# Substitutions in a minibinder against an Acetobacteraceae monooxygenase

Our target is a monooxygenase from Acetobacteraceae.

Target sequence: MADGPVVIFVDFANHDFSAERTEALKPMAEEIGRAPGFLWKIWTEDRQAGRAGGVYLFSSRALAETYVEAHRLRLAKRGVHEMVAEYRSINATLSAINHAPVGQLPSGQ

Starting binder sequence: QFESEEEMREFIRRLVRELARRGGFTEEEIREFLEMAQYLSKDFDAKEIRRLLELAFKLIARERKASQ

The predicted pose of the binder on its target:
Amino acid sequence: MADGPVVIFVDFANHDFSAERTEALKPMAEEIGRAPGFLWKIWTEDRQAGRAGGVYLFSSRALAETYVEAHRLRLAKRGVHEMVAEYRSINATLSAINHAPVGQLPSGQ
Amino acid sequence: QFESEEEMREFIRRLVRELARRGGFTEEEIREFLEMAQYLSKDFDAKEIRRLLELAFKLIARERKASQ
């Protein structure tokens, strides 16, 4: 069966949770929004564990994986630690019951 | 690096056409390749763009097979 949107989980070490850091990240947030297939992102933090990341929705697995590989290459050019990324398909039937903001899902799939 | 926006667009157009010809992709898939290539051109050189688009090509083909 063809899959619709895919969820990505990203996780990495982060120790700066200041408002100044958030302001500095706004241009990146705008650029991510221009990536083909991008639908939305929830930026996530765990201050106690020193982690940051996000939950992304992309319109397809192929576009999501391409984005992640591009981002890994970008980070590798800067010597940055390996980014953790995981992918999940969406259970459209159950997600719709809870009104999840997962965009338009494939009909009858 | 690209010397001009026109040189970049021509490279992208040629590369996408080459890949699409090999895979028999739909007009919509070709449009997605063009959008991805343009997005990548802001941060990557021609060799890196080729590598990433070839990855996208393989992944889209894989998805098409999985949907049969």
């Amino acid at each position: 069966m063809a899959d619709g949107p895919v969820v990505i989980f990203v996780d990495f070490a982060n120790h700066d949770f200041s408002a100044e850091r958030t302001e500095a990240l706004k241009p990146m947030a705008e650029e991510i929004g221009r990536a083909p297939g991008f639908l939305w992102k929830i930026w996530t933090e765990d201050r106690q564990a020193g982690r940051a990341g996000g939950v992304y929705l992309f319109s397809s697995r192929a576009l999501a994986e391409t984005y992640v590989e591009a981002h890994r290459l970008r980070l590798a050019k800067r010597g940055v630690h390996e980014m953790v990324a995981e992918y999940r398909s969406i259970n459209a039937t159950l997600s719709a019951i809870n009104h999840a903001p997962v965009g338009q899902l494939p009909s009858g799939q | 690096q690209f010397e001009s926006e026109e040189e970049m667009r021509e490279f992208i157009r040629r590369l996408v056409r080459e890949l699409a010809r090999r895979g028999g992709f739909t007009e919509e898939e070709i449009r997605e390749f063009l959008e991805m290539a343009q997005y990548l051109s802001k941060d990557f050189d021609a060799k890196e763009i080729r590598r990433l688009l070839e990855l996208a090509f393989k992944l889209i083909a894989r998805e098409r097979k999985a949907s049969q």

Every structure and binding effect we discuss is a computed prediction, and none is an experimental measurement.

## Around target K77 and the E31 to P36 stretch

Trial 1 makes E48->Y in the starting design, our first template, as we will call the best design so far. Binder E48, in helix 3, lies against target L73 and forms a salt bridge with K77. Predicted affinity decreases sharply, and the variant has no reliable binding pose. Tyrosine is bulkier and uncharged, so the likely costs are a poor fit and the loss of the pairing with lysine.

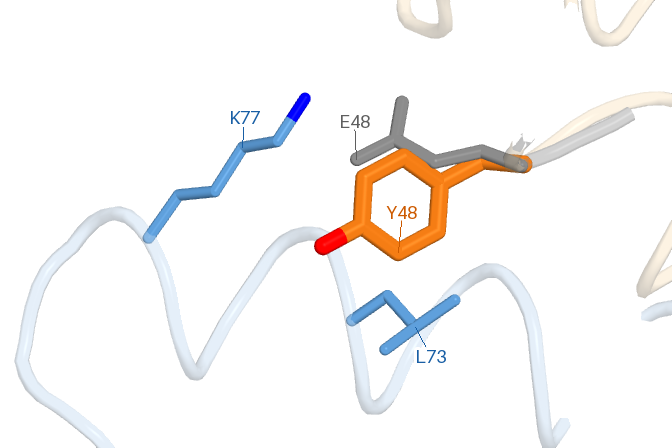
E48->Y near target L73 and K77, with the old side chain in gray, the new one in orange and target residues in blue. Throughout, dashed lines are the polar contacts of just the one model drawn; only those that persist from model to model count as bonds in the text.

Trial 2 is Y39->W, in helix 2, where the tyrosine rests on target E31, R34, A35 and P36. Here predicted affinity increases, and W39 enters the template. The tryptophan keeps R34, A35 and P36, reaches Y67, and hydrogen bonds to E31, including its backbone. Elsewhere, binder E63 comes against target D3. The indole seems to suit this spot by combining a broader face with an NH that can donate a hydrogen bond.

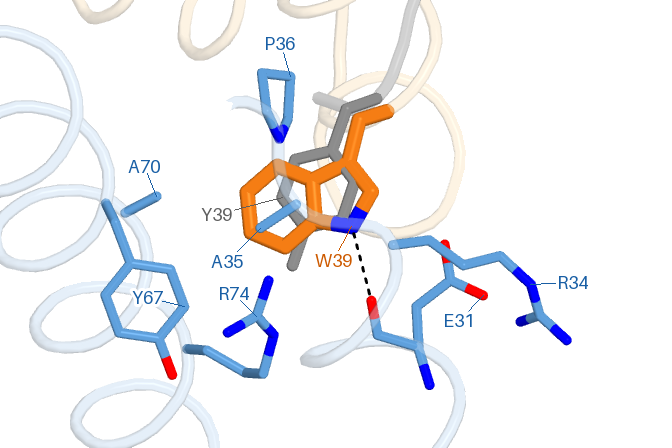
Y39->W with target E31, R34, A35, P36, Y67, A70 and R74.

Trial 3 combines E35->D with W39->E. Binder E35 only grazes target P36, while W39 makes the contacts we just saw. The result is a large decrease in predicted affinity. D35 has no lasting contact, and E39 forms a salt bridge with target R34 but sits near the like charge of E31, as does binder D43. The two substitutions are not separated, though I suspect that a salt bridge is a poor exchange for the ring's packing.

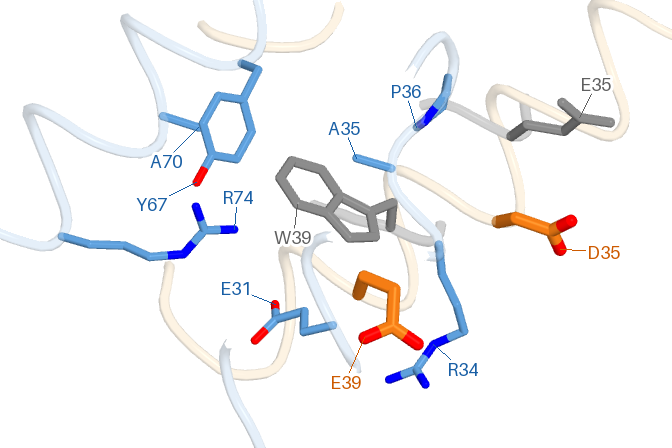
W39->E and E35->D, with target E31, R34, P36 and Y67 among the residues drawn.

## Helix 3 and the loop before it

In trial 4 we have E63->T. Binder E63 hydrogen bonds to the backbone of target R61 and A62, and touches A62 and the similarly charged D3. Predicted affinity decreases. T63 makes no consistent contact, and farther away binder D43 loses a backbone hydrogen bond to target K77, while W39 adds packing on E31. Threonine is probably too short to reach the backbone that the glutamate held.

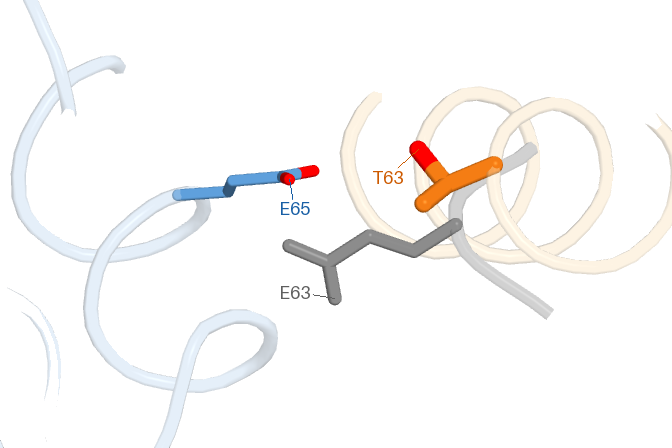
E63->T near target E65, with the old binder laid onto the new pose.

Trial 5 tries L52->W. This leucine in helix 3 sits on target E69 and A70. Predicted affinity decreases steeply. W52 touches T66 and A70 and hydrogen bonds to the T66 backbone, but notice what happens to binder W39: it leaves target R34 and P36 and now leans on E31, I32 and R74. The large ring apparently cannot fit without shifting the rest of the interface.

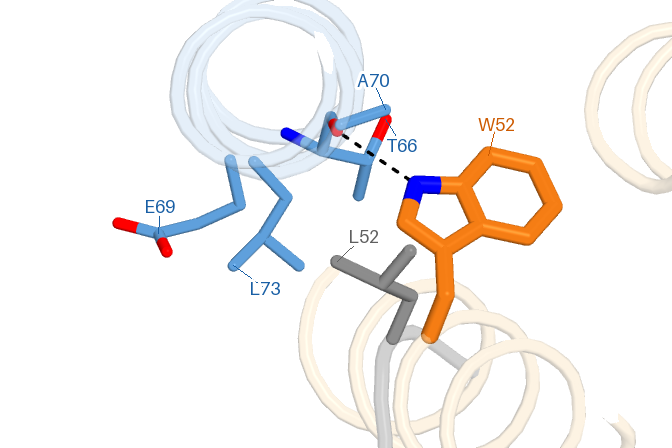
L52->W with target T66, E69, A70 and L73.

Trial 6 pairs F44->T with L52->S. Binder F44, in the loop between helices 2 and 3, covers target A70, L73 and K77, and L52 adjoins it on E69 and A70. We see a large decrease in predicted affinity, with no dependable pose. Both replacements are small and polar, so together they presumably remove much of the hydrophobic surface that meets this target helix.

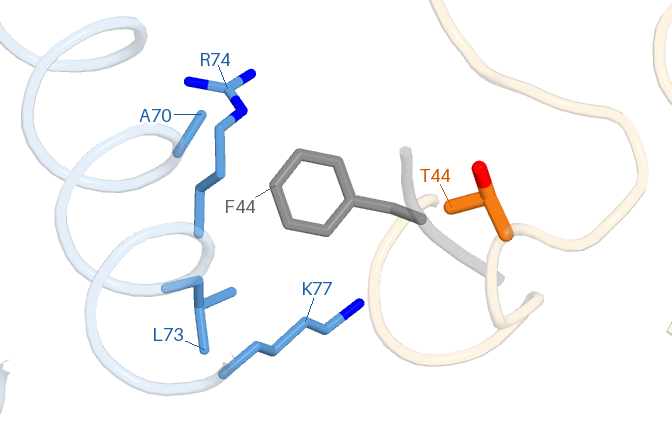
F44->T with target A70, L73, R74 and K77, the variant laid onto the earlier design's pose.

Trial 7 is A56->Q, at a helix 3 alanine that touches target T66. Predicted affinity increases, so Q56 is carried forward. The glutamine also lies on T66, while binder R51 picks up target L73 and binder E63 loses its hydrogen bond to the R61 backbone. A longer side chain may cover the threonine more fully, but the contacts offer no clear explanation.

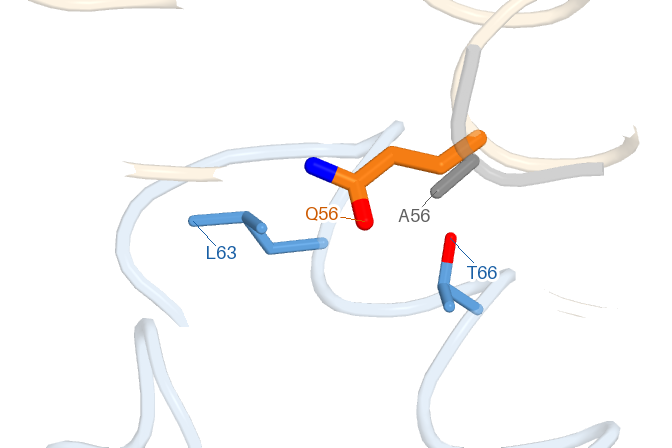
A56->Q beside target L63 and T66.

Trial 8 brings together K42->L and L52->H. Binder K42 forms a salt bridge with target E31 and lies near the positive R34, while L52 now touches E69, A70 and L73. Predicted affinity decreases greatly, and the binder cannot be placed with confidence. A polar ring may sit badly where leucine fitted, although the lost salt bridge could contribute too.

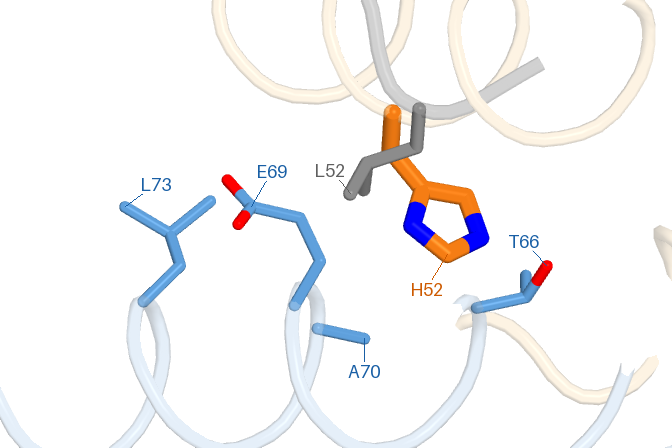
L52->H with target T66, E69, A70 and L73.

## The margins of the site and the helix 3 leucines

Trial 9 makes L40->F and I60->R, at binder residues that only brush target A70 and A62, respectively. There is a large decrease in predicted affinity. Yet F40 settles on T66 and A70, and R60 touches A62 and hydrogen bonds to target S60. Binder M36 also gains target L63, while R51 loses L73. These contacts do not account for the result; perhaps the larger side chains disturb the binder's own packing.

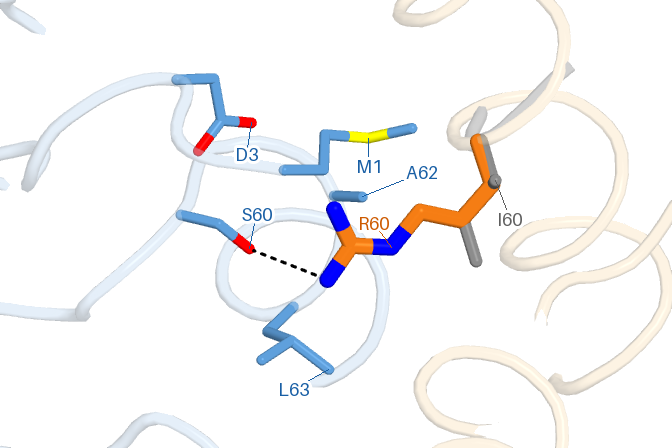
I60->R with target M1, D3, S60, A62 and L63.

Trial 10 is E5->P, in helix 1, at a residue with no regular contact with the target. Predicted affinity is essentially unchanged, and the template stays. P5 is also out of contact, though binder E63 now touches target A2. Proline is often tolerated at the start of a helix, which may be why it matters so little here.

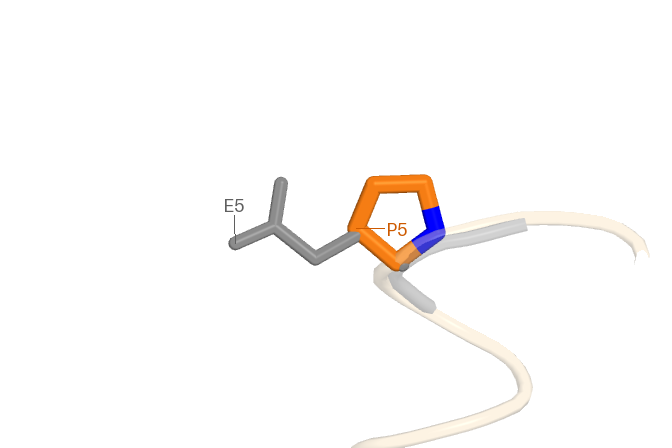
E5->P, with no target residue close enough to be drawn.

Trial 11 combines R14->E and L59->A. Binder R14, in helix 1, does not engage the target, whereas L59 lies across target A62 and E65. Predicted affinity increases, and both substitutions join the template. E14 stays off the interface, and A59 keeps only A62. Binder M36 gains target L63, but D43 loses its backbone hydrogen bond to K77, R51 leaves L73 and Q56 leaves T66. The smaller residue might let the helix settle, or the charge reversal might help indirectly; we cannot assign the credit.

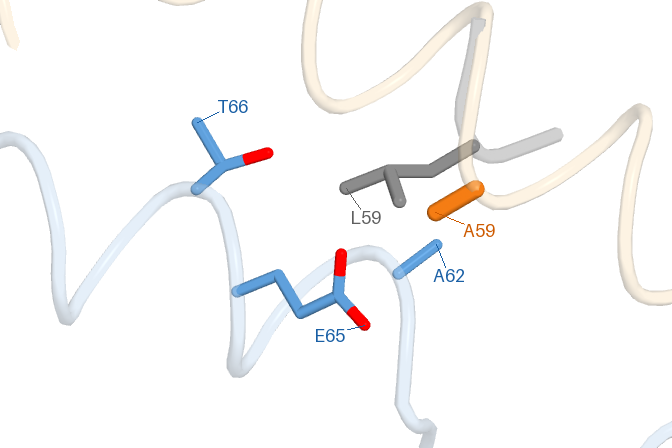
L59->A with target A62, E65 and T66.

In trial 12, the substitutions are E48->R and L52->E. Binder E48 is paired with target K77, and L52 rests on E69 and A70. Predicted affinity decreases sharply, and no trustworthy pose emerges. If the old arrangement held, arginine would face K77 and glutamate would face E69, so repulsion is plausible at both positions, along with the loss of leucine's packing.

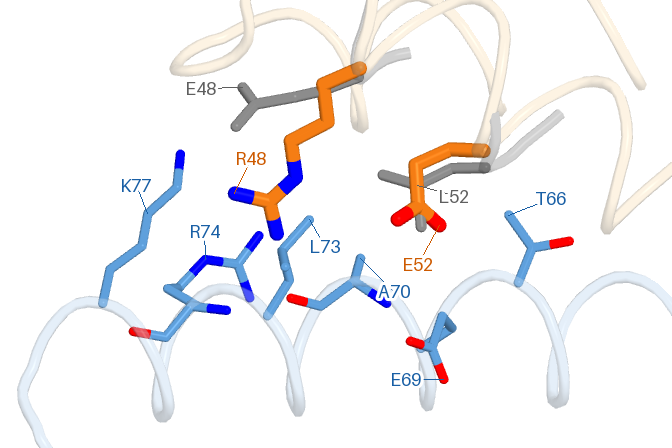
L52->E and E48->R near target E69, A70, L73 and K77, with the variant laid onto the earlier design's pose.

## Helix 2 and its neighbors

Trial 13 reverses a charge with K42->E. The binder's lysine lies against target E31 and close to R34. Predicted affinity holds about level, so the template keeps K42. E42 forms a salt bridge with R34 but is now near the like charge of E31. With opposite charges side by side on the target, either choice seems to bring both attraction and repulsion.

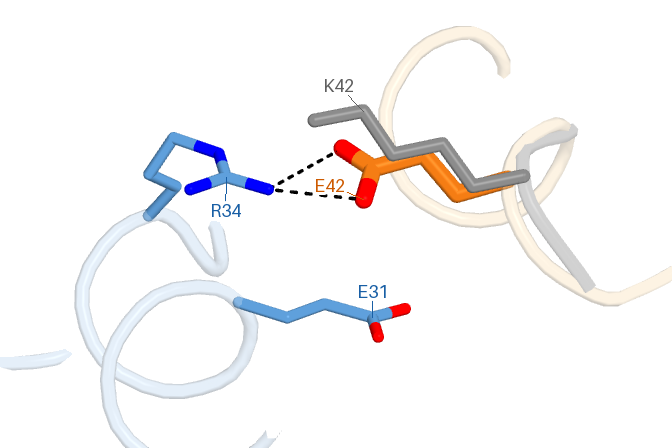
K42->E between target E31 and R34.

Trial 14 is E35->Q, at a binder glutamate that now rests on target P36. We find little change in predicted affinity, and the substitution is not kept. Q35 makes the same contact, which suggests that the charge is unimportant for lying against this proline.

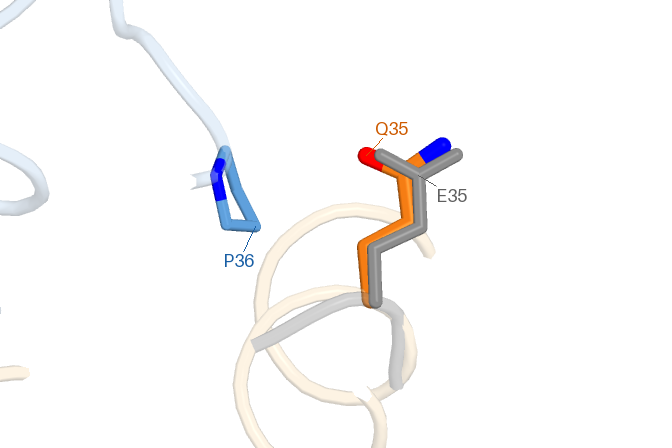
E35->Q next to target P36.

Trial 15 joins K42->S with F44->M. Binder K42 touches target E31, and F44 spans A70, L73, R74 and K77. A large decrease in predicted affinity follows, and the pose becomes uncertain. Methionine is hydrophobic, but it is flexible and lacks the flat face of a ring. Since position 42 has tolerated a charge reversal, I lean toward F44 as the cause, without being able to rule out the serine.

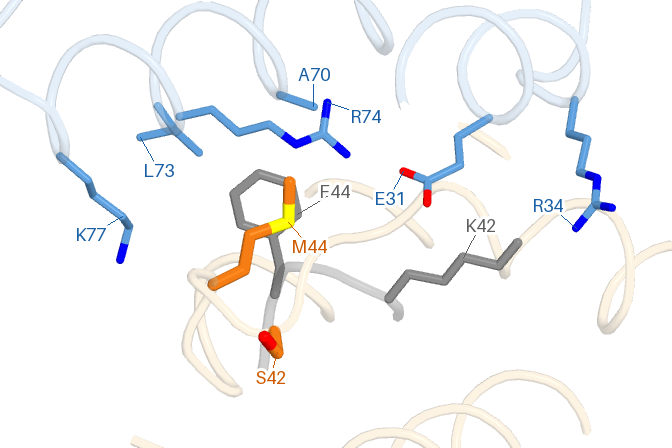
F44->M and K42->S with target E31, R34, A70, L73, R74 and K77.

Trial 16 makes E32->F and F44->I. Binder E32 sits against target L63, and F44 again covers A70, L73, R74 and K77. Predicted affinity decreases by a wide margin. F32 only skims P36 and L63, and I44 retains just A70. Binder D43 and E48 add contacts along that target helix, but E48 loses its salt bridge with K77, M36 leaves L63 and W39 loses packing on E31. Isoleucine seems unable to span what the ring covered, though F32 may share the blame.

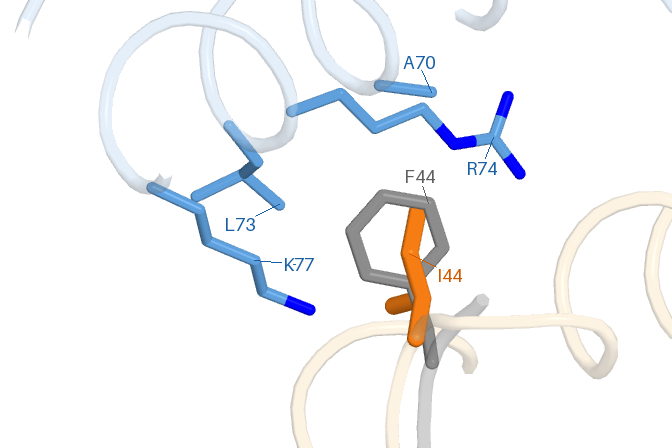
F44->I with target A70, L73, R74 and K77.

Trial 17 combines D43->E and L55->T. Binder D43 forms a salt bridge with target R74, and L55 touches E69. Predicted affinity increases, and the template takes both. E43 lies along R74 and forms salt bridges with R74 and R78, while T55 contacts E65, T66 and E69. Binder E48 also packs against target L73, and Q56 gains a backbone hydrogen bond to T66. The extra methylene plausibly brings R78 within reach, and a compact polar residue may suit its polar surroundings at 55, but neither is tested alone.

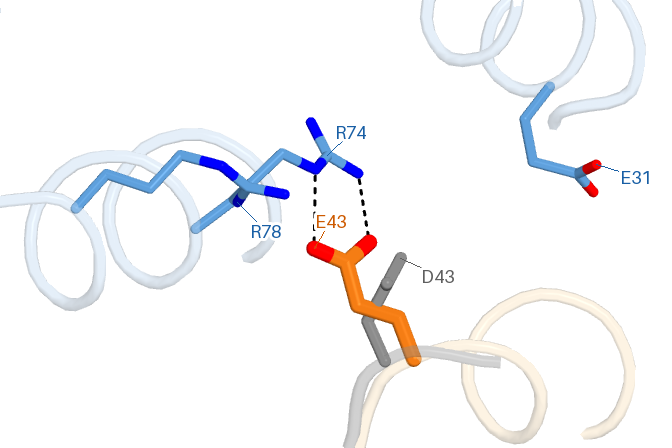
D43->E with target E31, R74 and R78.

## The whole interface

The best design is the one from trial 17, carrying R14->E, Y39->W, D43->E, L55->T, A56->Q and L59->A. Its predicted affinity is far higher than that of the starting design, and its interface is modelled with confidence.

Final binder sequence: QFESEEEMREFIRELVRELARRGGFTEEEIREFLEMAQWLSKEFDAKEIRRLLETQFKAIARERKASQ

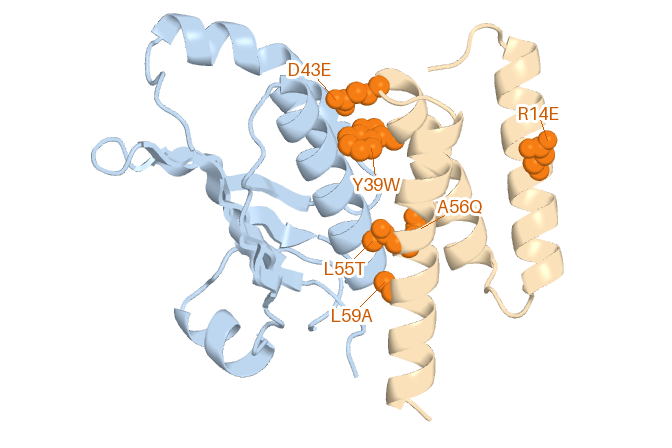
The final complex, with the target in pale blue, the binder in pale orange and the side chains that differ from the start as orange spheres.

So what does this target want? The predictions favor tryptophan at binder position 39, covering target R34 through P36 and Y67 while hydrogen bonding to E31. They also favor F44 and L52 over the target helix that runs through A70. Every variant that replaces either has much lower predicted affinity, although only L52->W is tested alone.

Around that hydrophobic center, the predictions favor glutamates facing the target's basic residues: binder E48 toward K77, and E43 toward R74 and R78. Along helix 3, they prefer glutamine to alanine at 56 and glutamate to threonine at 63. T55 and A59 also belong to the best design, but like E43 and E14, each arrives with a partner. Binder M36, on target P36, L63 and T66, and R62, paired with E65, contribute contacts but are never varied.

There is some freedom at binder positions 5, 35 and 42, where proline, glutamine and glutamate, respectively, make little predicted difference. The predictions argue against giving up the rings at 39 and 44, replacing the acid at 48, putting bulkier or polar residues at 52, and enlarging 40 and 60 together, even when such changes create new contacts.